# Mutating a nanobody against a chalcone isomerase domain protein

The target is a chalcone isomerase domain-containing protein from Burkholderiales.

Target sequence: MTASATSASTPTWPRMARCAGMLTLTAASAIYIPHAHATGSSFAPTEVVQGTPLVLQGSSTRYRAIFKVYDMALYLPRKVQTVEEALQLNGPVGIQFLALRDLPGADLGLSFIRGLKNNATPEQMQRYTLTSNRLIEIFSGRSKVAPGETFAMEFVPGQGTTFFIHGVQQGDPVGDDEYFGLILRIWLGDAPADRKLKASLVPAAAR

Starting nanobody, numbered sequentially rather than by an antibody scheme: QVQLQESGGGLVQPGGSLRLSCAASGTPFRLIFLGWYRQAPGKERELVASILDDGITDYAESVEGRFTISRDNVKNTLYLQMNSLKPEDTAMYYCRDVISNSWGQGTQVTVSS

Backbone model:
Amino acid sequence: MTASATSASTPTWPRMARCAGMLTLTAASAIYIPHAHATGSSFAPTEVVQGTPLVLQGSSTRYRAIFKVYDMALYLPRKVQTVEEALQLNGPVGIQFLALRDLPGADLGLSFIRGLKNNATPEQMQRYTLTSNRLIEIFSGRSKVAPGETFAMEFVPGQGTTFFIHGVQQGDPVGDDEYFGLILRIWLGDAPADRKLKASLVPAAAR
Amino acid sequence: QVQLQESGGGLVQPGGSLRLSCAASGTPFRLIFLGWYRQAPGKERELVASILDDGITDYAESVEGRFTISRDNVKNTLYLQMNSLKPEDTAMYYCRDVISNSWGQGTQVTVSS
Repeated sequence: MTASATSASTPTWPRMARCAGMLTLTAASAIYIPHAHATGSSFAPTEVVQGTPLVLQGSSTRYRAIFKVYDMALYLPRKVQTVEEALQLNGPVGIQFLALRDLPGADLGLSFIRGLKNNATPEQMQRYTLTSNRLIEIFSGRSKVAPGETFAMEFVPGQGTTFFIHGVQQGDPVGDDEYFGLILRIWLGDAPADRKLKASLVPAAAR
Repeated sequence: QVQLQESGGGLVQPGGSLRLSCAASGTPFRLIFLGWYRQAPGKERELVASILDDGITDYAESVEGRFTISRDNVKNTLYLQMNSLKPEDTAMYYCRDVISNSWGQGTQVTVSS
């Protein structure tokens, strides 16, 4: 066993850190989360989208029965107290994700299409089938998003939604304003991907 | 891994019709989201039509009203009915399973008088 790991240098998870200085000492455990980080704290309190300052509305870790999946942060032009306000707010929106495990591109694509189908009408799905194909291609065209890598969406009214993987823009903006509303409903809709995550992103004021 | 094989291409006169087929095999995935793409010489590959496993379809503007995508879930076969063909439809046509990012080898369609 000649692991030359002085692993005390496990990197912190700052928003700006893209350096891959992690040294893996064990590989057998799929449930090993290598870091005891406060995952929501890695997101900056503000973000700028095309010159418009956005504030951090909420962030949390998504958990599944079999996987801790990613940290997610929602950025809005102003803080809101209800999901309805978030869905109706005019202006740019940012969504940031930090992968906590290997996220195979096919699994991400499948999650996106399932989330859209669960929260859109059949008429909306038909109107946006080619658009959804384009969205899924962004992720399914890759083998995976690795732990510590980010992906993001930046929506601008009248322009569509721009996707980023580990800081790299993935082609032209996708879809229109209505389509971004469908994307956002994956997490904030009536059949959200994770109900606890939805509640963390936009806590009810009275609850 | 899904394996995809296109067939049905050929030479046709303007205004003619062709029906492309794409047989899918070897897949552990349910084929949820399928599409036809084409690539003309010197151009980038473009999406032509898409179909979901529940039959919802959509089309690129350039082919809407002329092309019809369909699927047979029992045979795991995707189809593209191409009517009113134009010279600008000349391309190599590919089927794709979007979720797994699997492509067929393509079938040539040539529209010329």

Every structure and outcome here was predicted by computer, and none was measured in an experiment.

## 1. R96H

The mutation R96H, in the nanobody's CDR3, was predicted to diminish binding. Arginine had rested against the target's E137 and formed a salt bridge with it. Histidine is shorter and mostly uncharged at neutral pH, so it may have failed to replace that pairing, although the variant could not be placed reliably enough to tell.

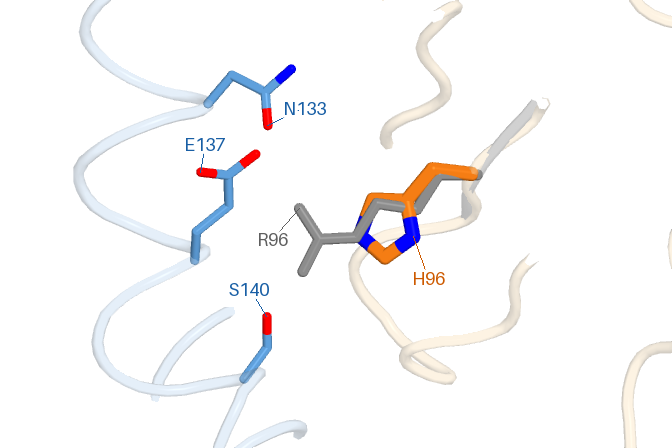
R96H laid onto the earlier design's pose near target N133, E137 and S140, with the old side chain gray, the new one orange and target residues blue. Here and below, any dashes link polar atoms that lie close in one sampled model; the text goes by what most predictions agree on, which may be fewer bonds.

## 2. R96Y

With tyrosine at the same position, the modelled interface deteriorated, and its geometry was uncertain. Tyrosine can donate a hydrogen bond, but offers no positive charge to the target's E137. The starting design remained the template for further mutations.

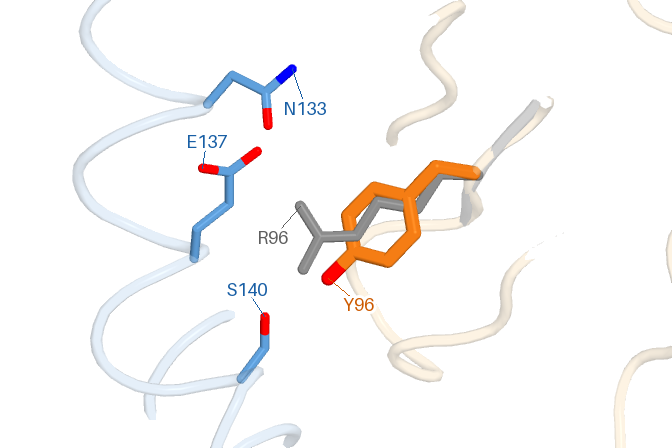
R96Y laid onto the earlier design's pose, with target N133, E137 and S140.

## 3. I56G

I56G, in CDR2, was expected to reduce affinity. The isoleucine had nestled against the target's M125 and Q126. No dependable pose emerged for the variant, but glycine removes the side chain and loosens the backbone, and either could have cost the loop its hold.

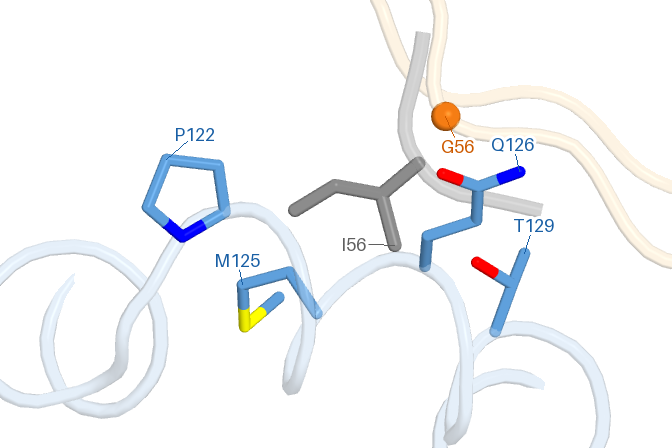
I56G beside target P122, M125, Q126 and T129.

## 4. D58E and S100T

Together, D58E and S100T were predicted to diminish binding. In CDR2, D58 had lain against the target's T129 and L130 and hydrogen-bonded to the L130 backbone, while S100 in CDR3 only grazed target A106. Glutamate's extra carbon might have overshot a close fit, but the pose was unresolved and neither mutation could be singled out.

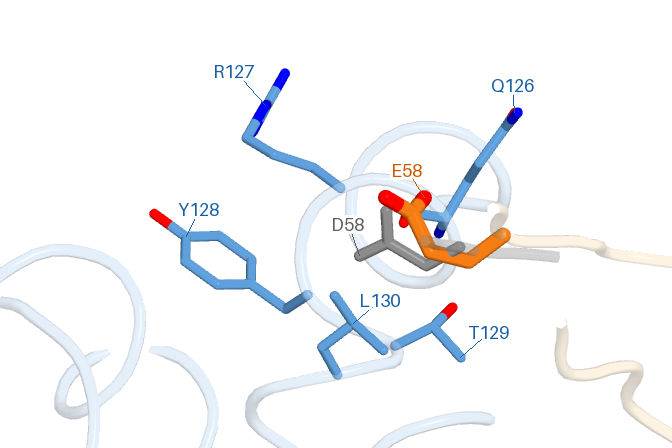
D58E with target residues Q126 through L130.

## 5. R96F and I99Y

The modelled interface deteriorated when R96F was paired with I99Y. The first removed the charge facing the target's E137. The second put a broad, polar-tipped ring where CDR3's isoleucine had fitted against target A106, L110 and I136. Either could explain why the variant found no convincing position.

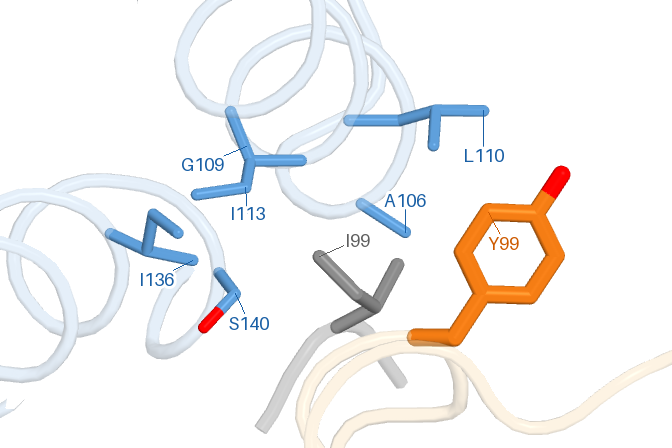
I99Y laid onto the earlier design's pose, with target A106, G109, L110, I113, I136 and S140.

## 6. I56Q and T57L

This pair of CDR2 mutations was expected to reduce affinity. Glutamine replaced the hydrophobic side chain beside the target's M125 and Q126, and leucine added bulk where T57 had just brushed Q126. Losing isoleucine was a plausible cause, as in step 3, but the uncertain pose left room for T57L to have contributed.

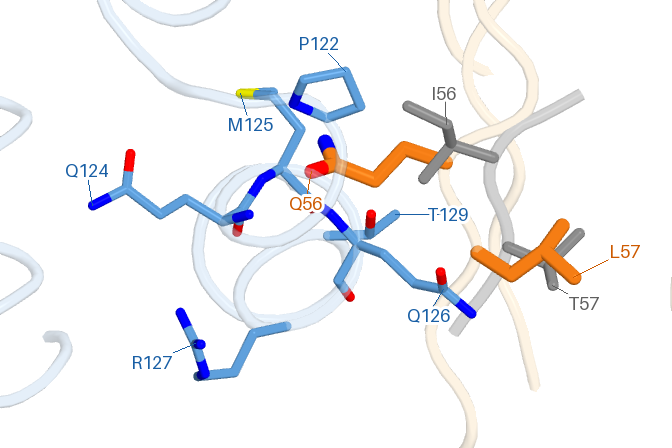
I56Q and T57L laid onto the earlier design's pose, near target P122, M125, Q126 and T129.

## 7. D58T

D58T was predicted to boost binding, and the variant became the template. Threonine stayed against the target's T129 and L130, but the hydrogen bond to the L130 backbone disappeared, as did one from the nanobody's V98 backbone to target S140. These contacts did not explain the gain.

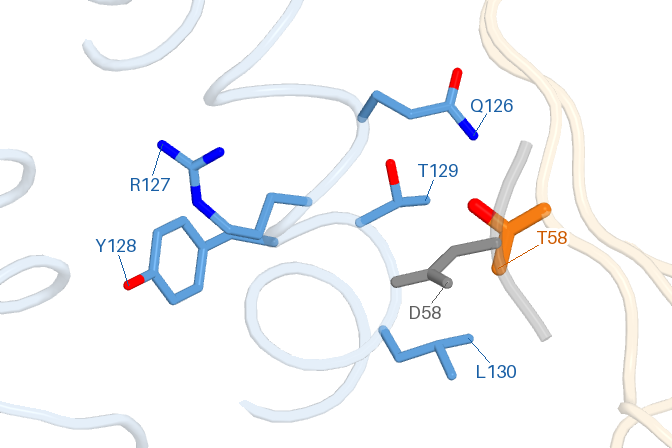
D58T with target residues Q126 through L130.

## 8. F29S and T58D

Combining F29S with a return to aspartate at 58 left predicted binding about the same. Position 29, in CDR1, had no lasting contact with the target as either residue. D58 kept the contact with target T129 but not L130, while the nanobody's R30 gained a salt bridge to target D107. The changes may have offset each other, and the template kept T58.

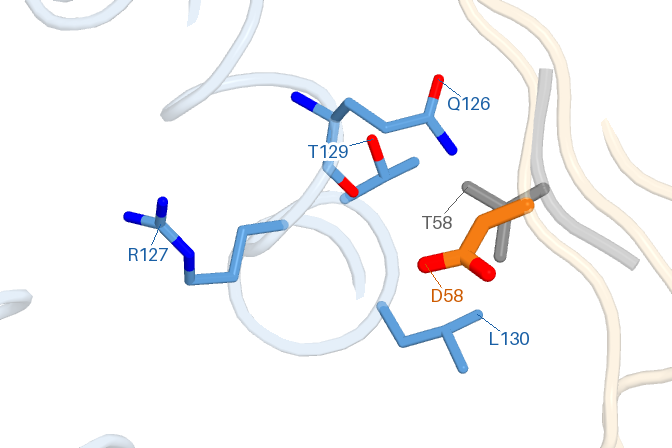
T58D beside target Q126, R127, T129 and L130.

## 9. I32A and F33Q

With I32A and F33Q in CDR1, the modelled interface deteriorated sharply. I32 had leaned on the target's L110, and F33 had spread across target I113, T129, S132, N133 and I136. Both mutations stripped away hydrophobic surface, which probably explains why no trustworthy pose remained, though their shares could not be separated.

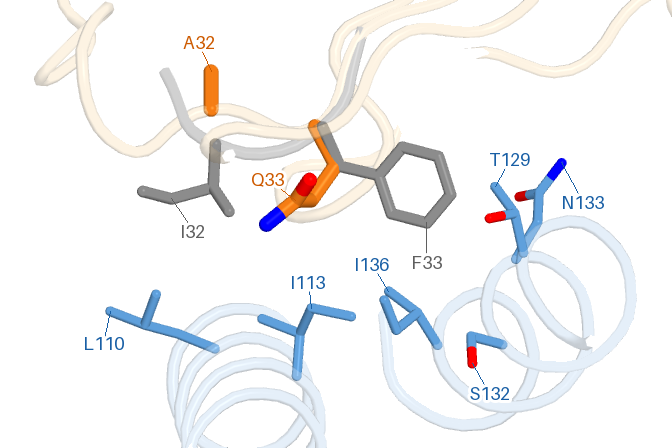
F33Q and I32A laid onto the earlier design's pose, with target L110, I113, T129, S132, N133 and I136.

## 10. F33H

On its own, F33H was expected to reduce affinity greatly, and the variant could not be positioned with any certainty. Histidine keeps a flat ring, but a smaller and more polar one. The patch between the target's I113 and I136 seemed to need phenylalanine's size and hydrophobicity as well as its flatness.

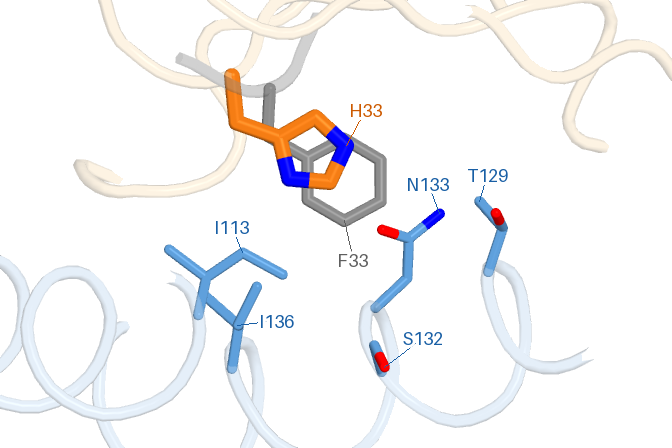
F33H facing target I113, T129, S132, N133 and I136.

## 11. T57A and R96H

T57A and R96H together were predicted to boost binding, and both joined T58 in the template. Alanine preserved the hydrogen bond from position 57's backbone to the target's Q126. H96 lost the salt bridge and only skimmed target E137, but the framework's Y37 gained a hydrogen bond to that glutamate. In CDR2, L52 settled against target I113, and I56 against M125.

R96H alone had been unfavorable in step 1, so the salt bridge apparently mattered less with these changes at 57 and 58. T57A was never tested alone, and neither mutation could claim the gain.

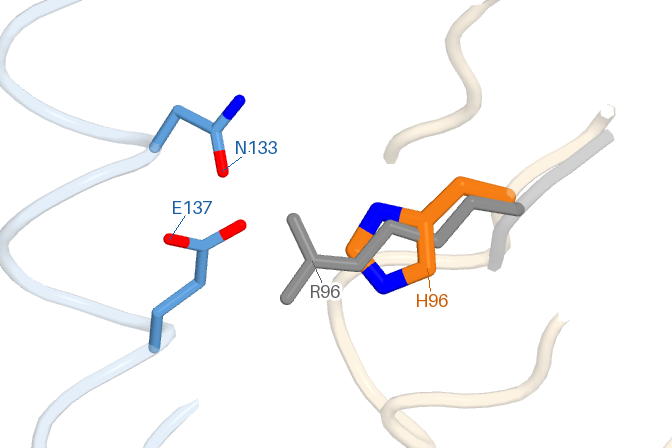
R96H beside target N133 and E137.

## 12. D54E and I99T

Predicted binding was greatly diminished by D54E with I99T. In CDR2, D54 had formed a salt bridge with the target's K117, and glutamate kept the charge but changed its reach. Threonine put a smaller, polar group where I99 had met target A106, L110 and I136. With no reliable pose, either remained a suspect.

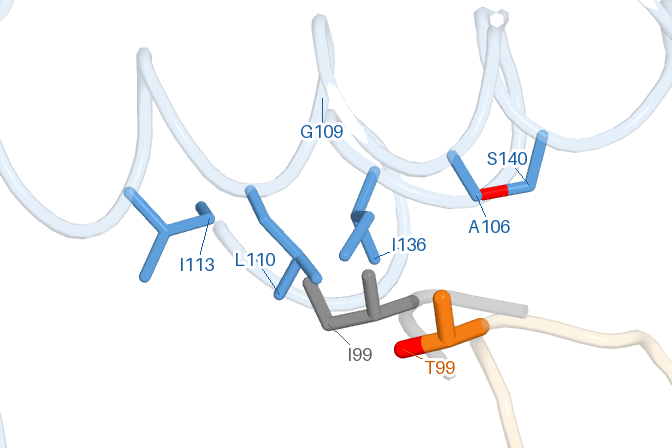
I99T with target A106, G109, L110, I113, I136 and S140.

## 13. T58D

Restoring aspartate at 58, this time alone, was expected to enhance affinity greatly, and it was carried forward. Threonine had hydrogen-bonded to the target's T129 and the Q126 backbone. Aspartate bonded to Q126 and stayed against T129 and L130, and the whole pose shifted. The nanobody's L47 now met target N133, S50 hydrogen-bonded to N133, and H96 rested against E137, although I99 lost touch with I136.

The gain probably reflected this broader resettling. It reversed the preference seen in step 7, suggesting that the best residue at 58 depended on the rest of the nanobody, which now carried A57 and H96.

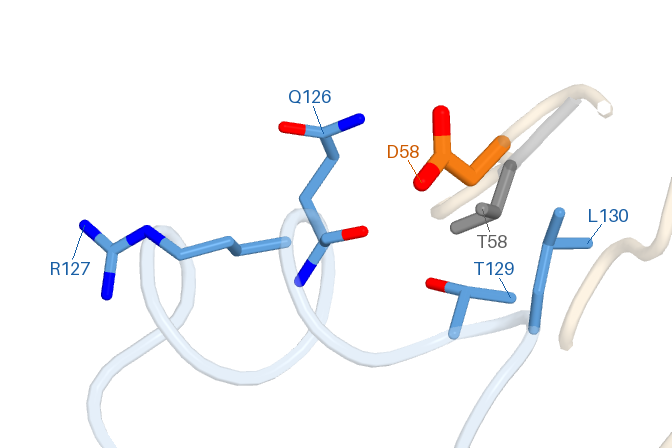
T58D with the old binder laid onto the new pose, near target Q126, R127, T129 and L130.

## 14. D53F and V98P

The modelled interface deteriorated badly with D53F and V98P, leaving no credible pose. Phenylalanine removed a CDR2 salt bridge to the target's K117. In CDR3, V98 had sat against target N133 and I136, with a backbone hydrogen bond to S140. Proline restricts the backbone and has no amide hydrogen to donate, so both mutations had ways to do harm.

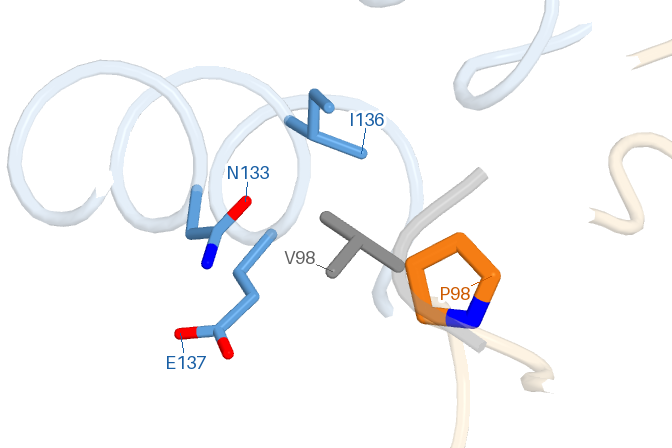
V98P beside target N133, I136 and E137.

## 15. F33L

F33L was predicted to diminish binding. Leucine retained contact with the target's N133 but lost I113, T129, S132 and I136. Elsewhere, the nanobody's I32 reached target I113, V98 reached E137, and D58 traded its hydrogen bond to Q126 for one to the L130 backbone. Alongside step 10, this suggested that position 33 needed both breadth and hydrophobicity.

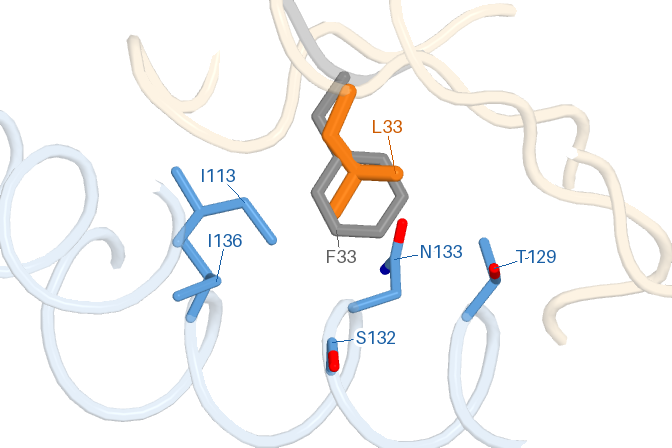
F33L facing target I113, T129, S132, N133 and I136.

## 16. S50N and D54Y

The CDR2 pair S50N and D54Y was expected to reduce affinity severely. The small serine had fitted against the target's N133 and hydrogen-bonded to it, so asparagine may have crowded the spot. Tyrosine could not reproduce D54's salt bridge to target K117. The variant's placement was too doubtful to distinguish these explanations.

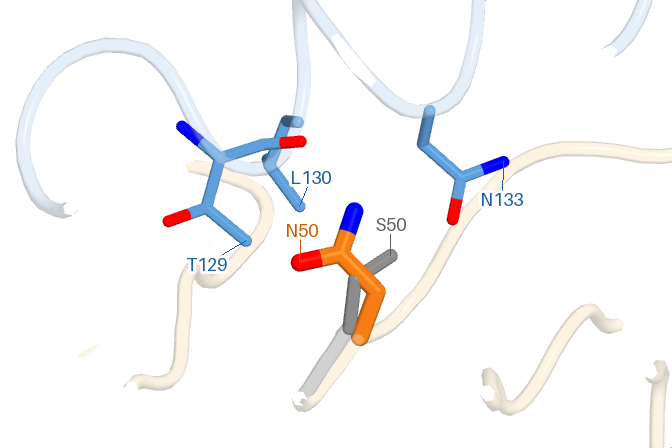
S50N laid onto the earlier design's pose, with target T129, L130 and N133.

## 17. I56S

With I56S, the modelled interface deteriorated markedly. Serine gave up the contacts with the target's M125 and Q126 and only brushed K117. The nanobody also lost the D54 salt bridge to K117 and the D58 hydrogen bond to Q126, while I99 gained a backbone hydrogen bond to target S140. Taken with the glycine and glutamine variants, this suggested that hydrophobic bulk at 56 held CDR2 in place.

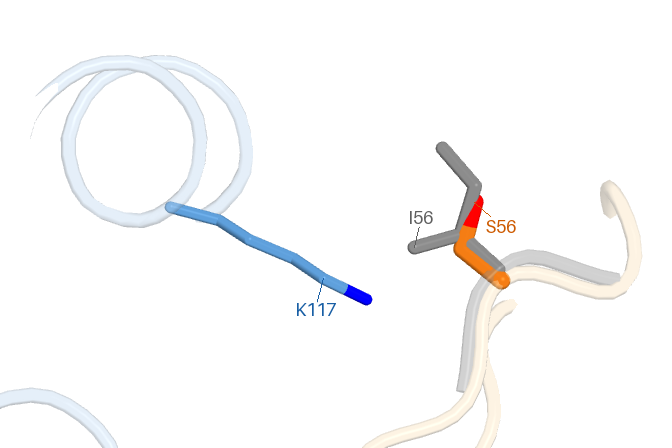
I56S with the old binder laid onto the new pose, near target K117.

## 18. F29S and Y59K

F29S with Y59K was predicted to boost binding, and both were kept. Position 29 still made no persistent target contact, and lysine at 59 in CDR2 only grazed the target's L130, as tyrosine had. D58 lost its hydrogen bond to target Q126. Both mutations replaced aromatic rings with polar side chains outside the main contact area, but the contacts offered no explanation for the gain.

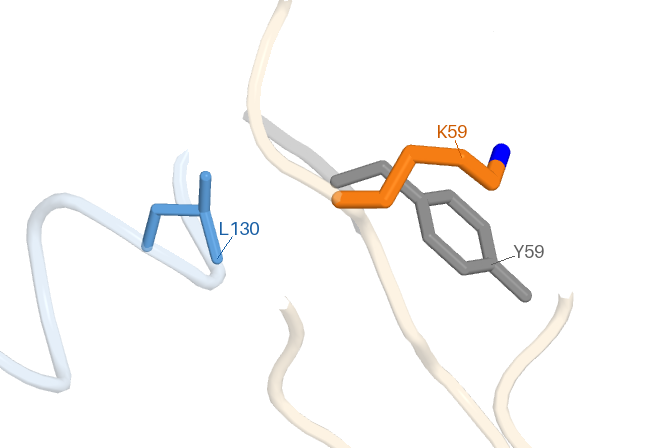
Y59K beside target L130.

## The best design

The design from step 18 was the best overall, with a confidently modelled interface and far stronger predicted binding than the start. It carried F29S, T57A, Y59K and R96H, with position 58 back at its original aspartate.

Final sequence: QVQLQESGGGLVQPGGSLRLSCAASGTPSRLIFLGWYRQAPGKERELVASILDDGIADKAESVEGRFTISRDNVKNTLYLQMNSLKPEDTAMYYCHDVISNSWGQGTQVTVSS

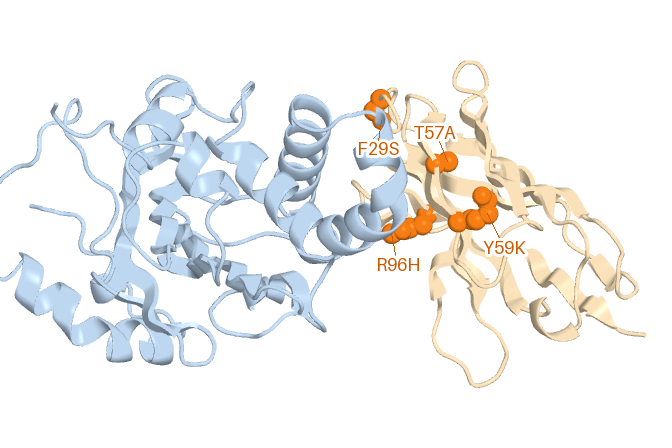
The whole final complex, with the target pale blue, the binder pale orange and side chains that differ from the start as orange spheres.

## What this target wants from a binder

The predictions favored hydrophobic side chains against the target's helices. The clearest cases were the nanobody's F33, spanning the patch around target I113 and I136, and I56, against target P122, M125 and Q126. Binder residues V98, beside target N133 and I136, and I99, beside A106 and L110, also appeared worth keeping, though they were only mutated in pairs.

Around these, the favored design placed the acidic D53 and D54 opposite target K117, with the small S50 and the framework's Y37 hydrogen-bonding to target N133. Binder position 57 reached target Q126 through its backbone, so alanine sufficed. D58, against target T129 and L130, and H96, against E137, worked in combination with A57, but the preferences at 58 and 96 depended on context.

The predictions argued against smaller or more polar residues at binder positions 33 and 56, and more tentatively against disturbing the aspartates facing target K117 or putting proline at 98.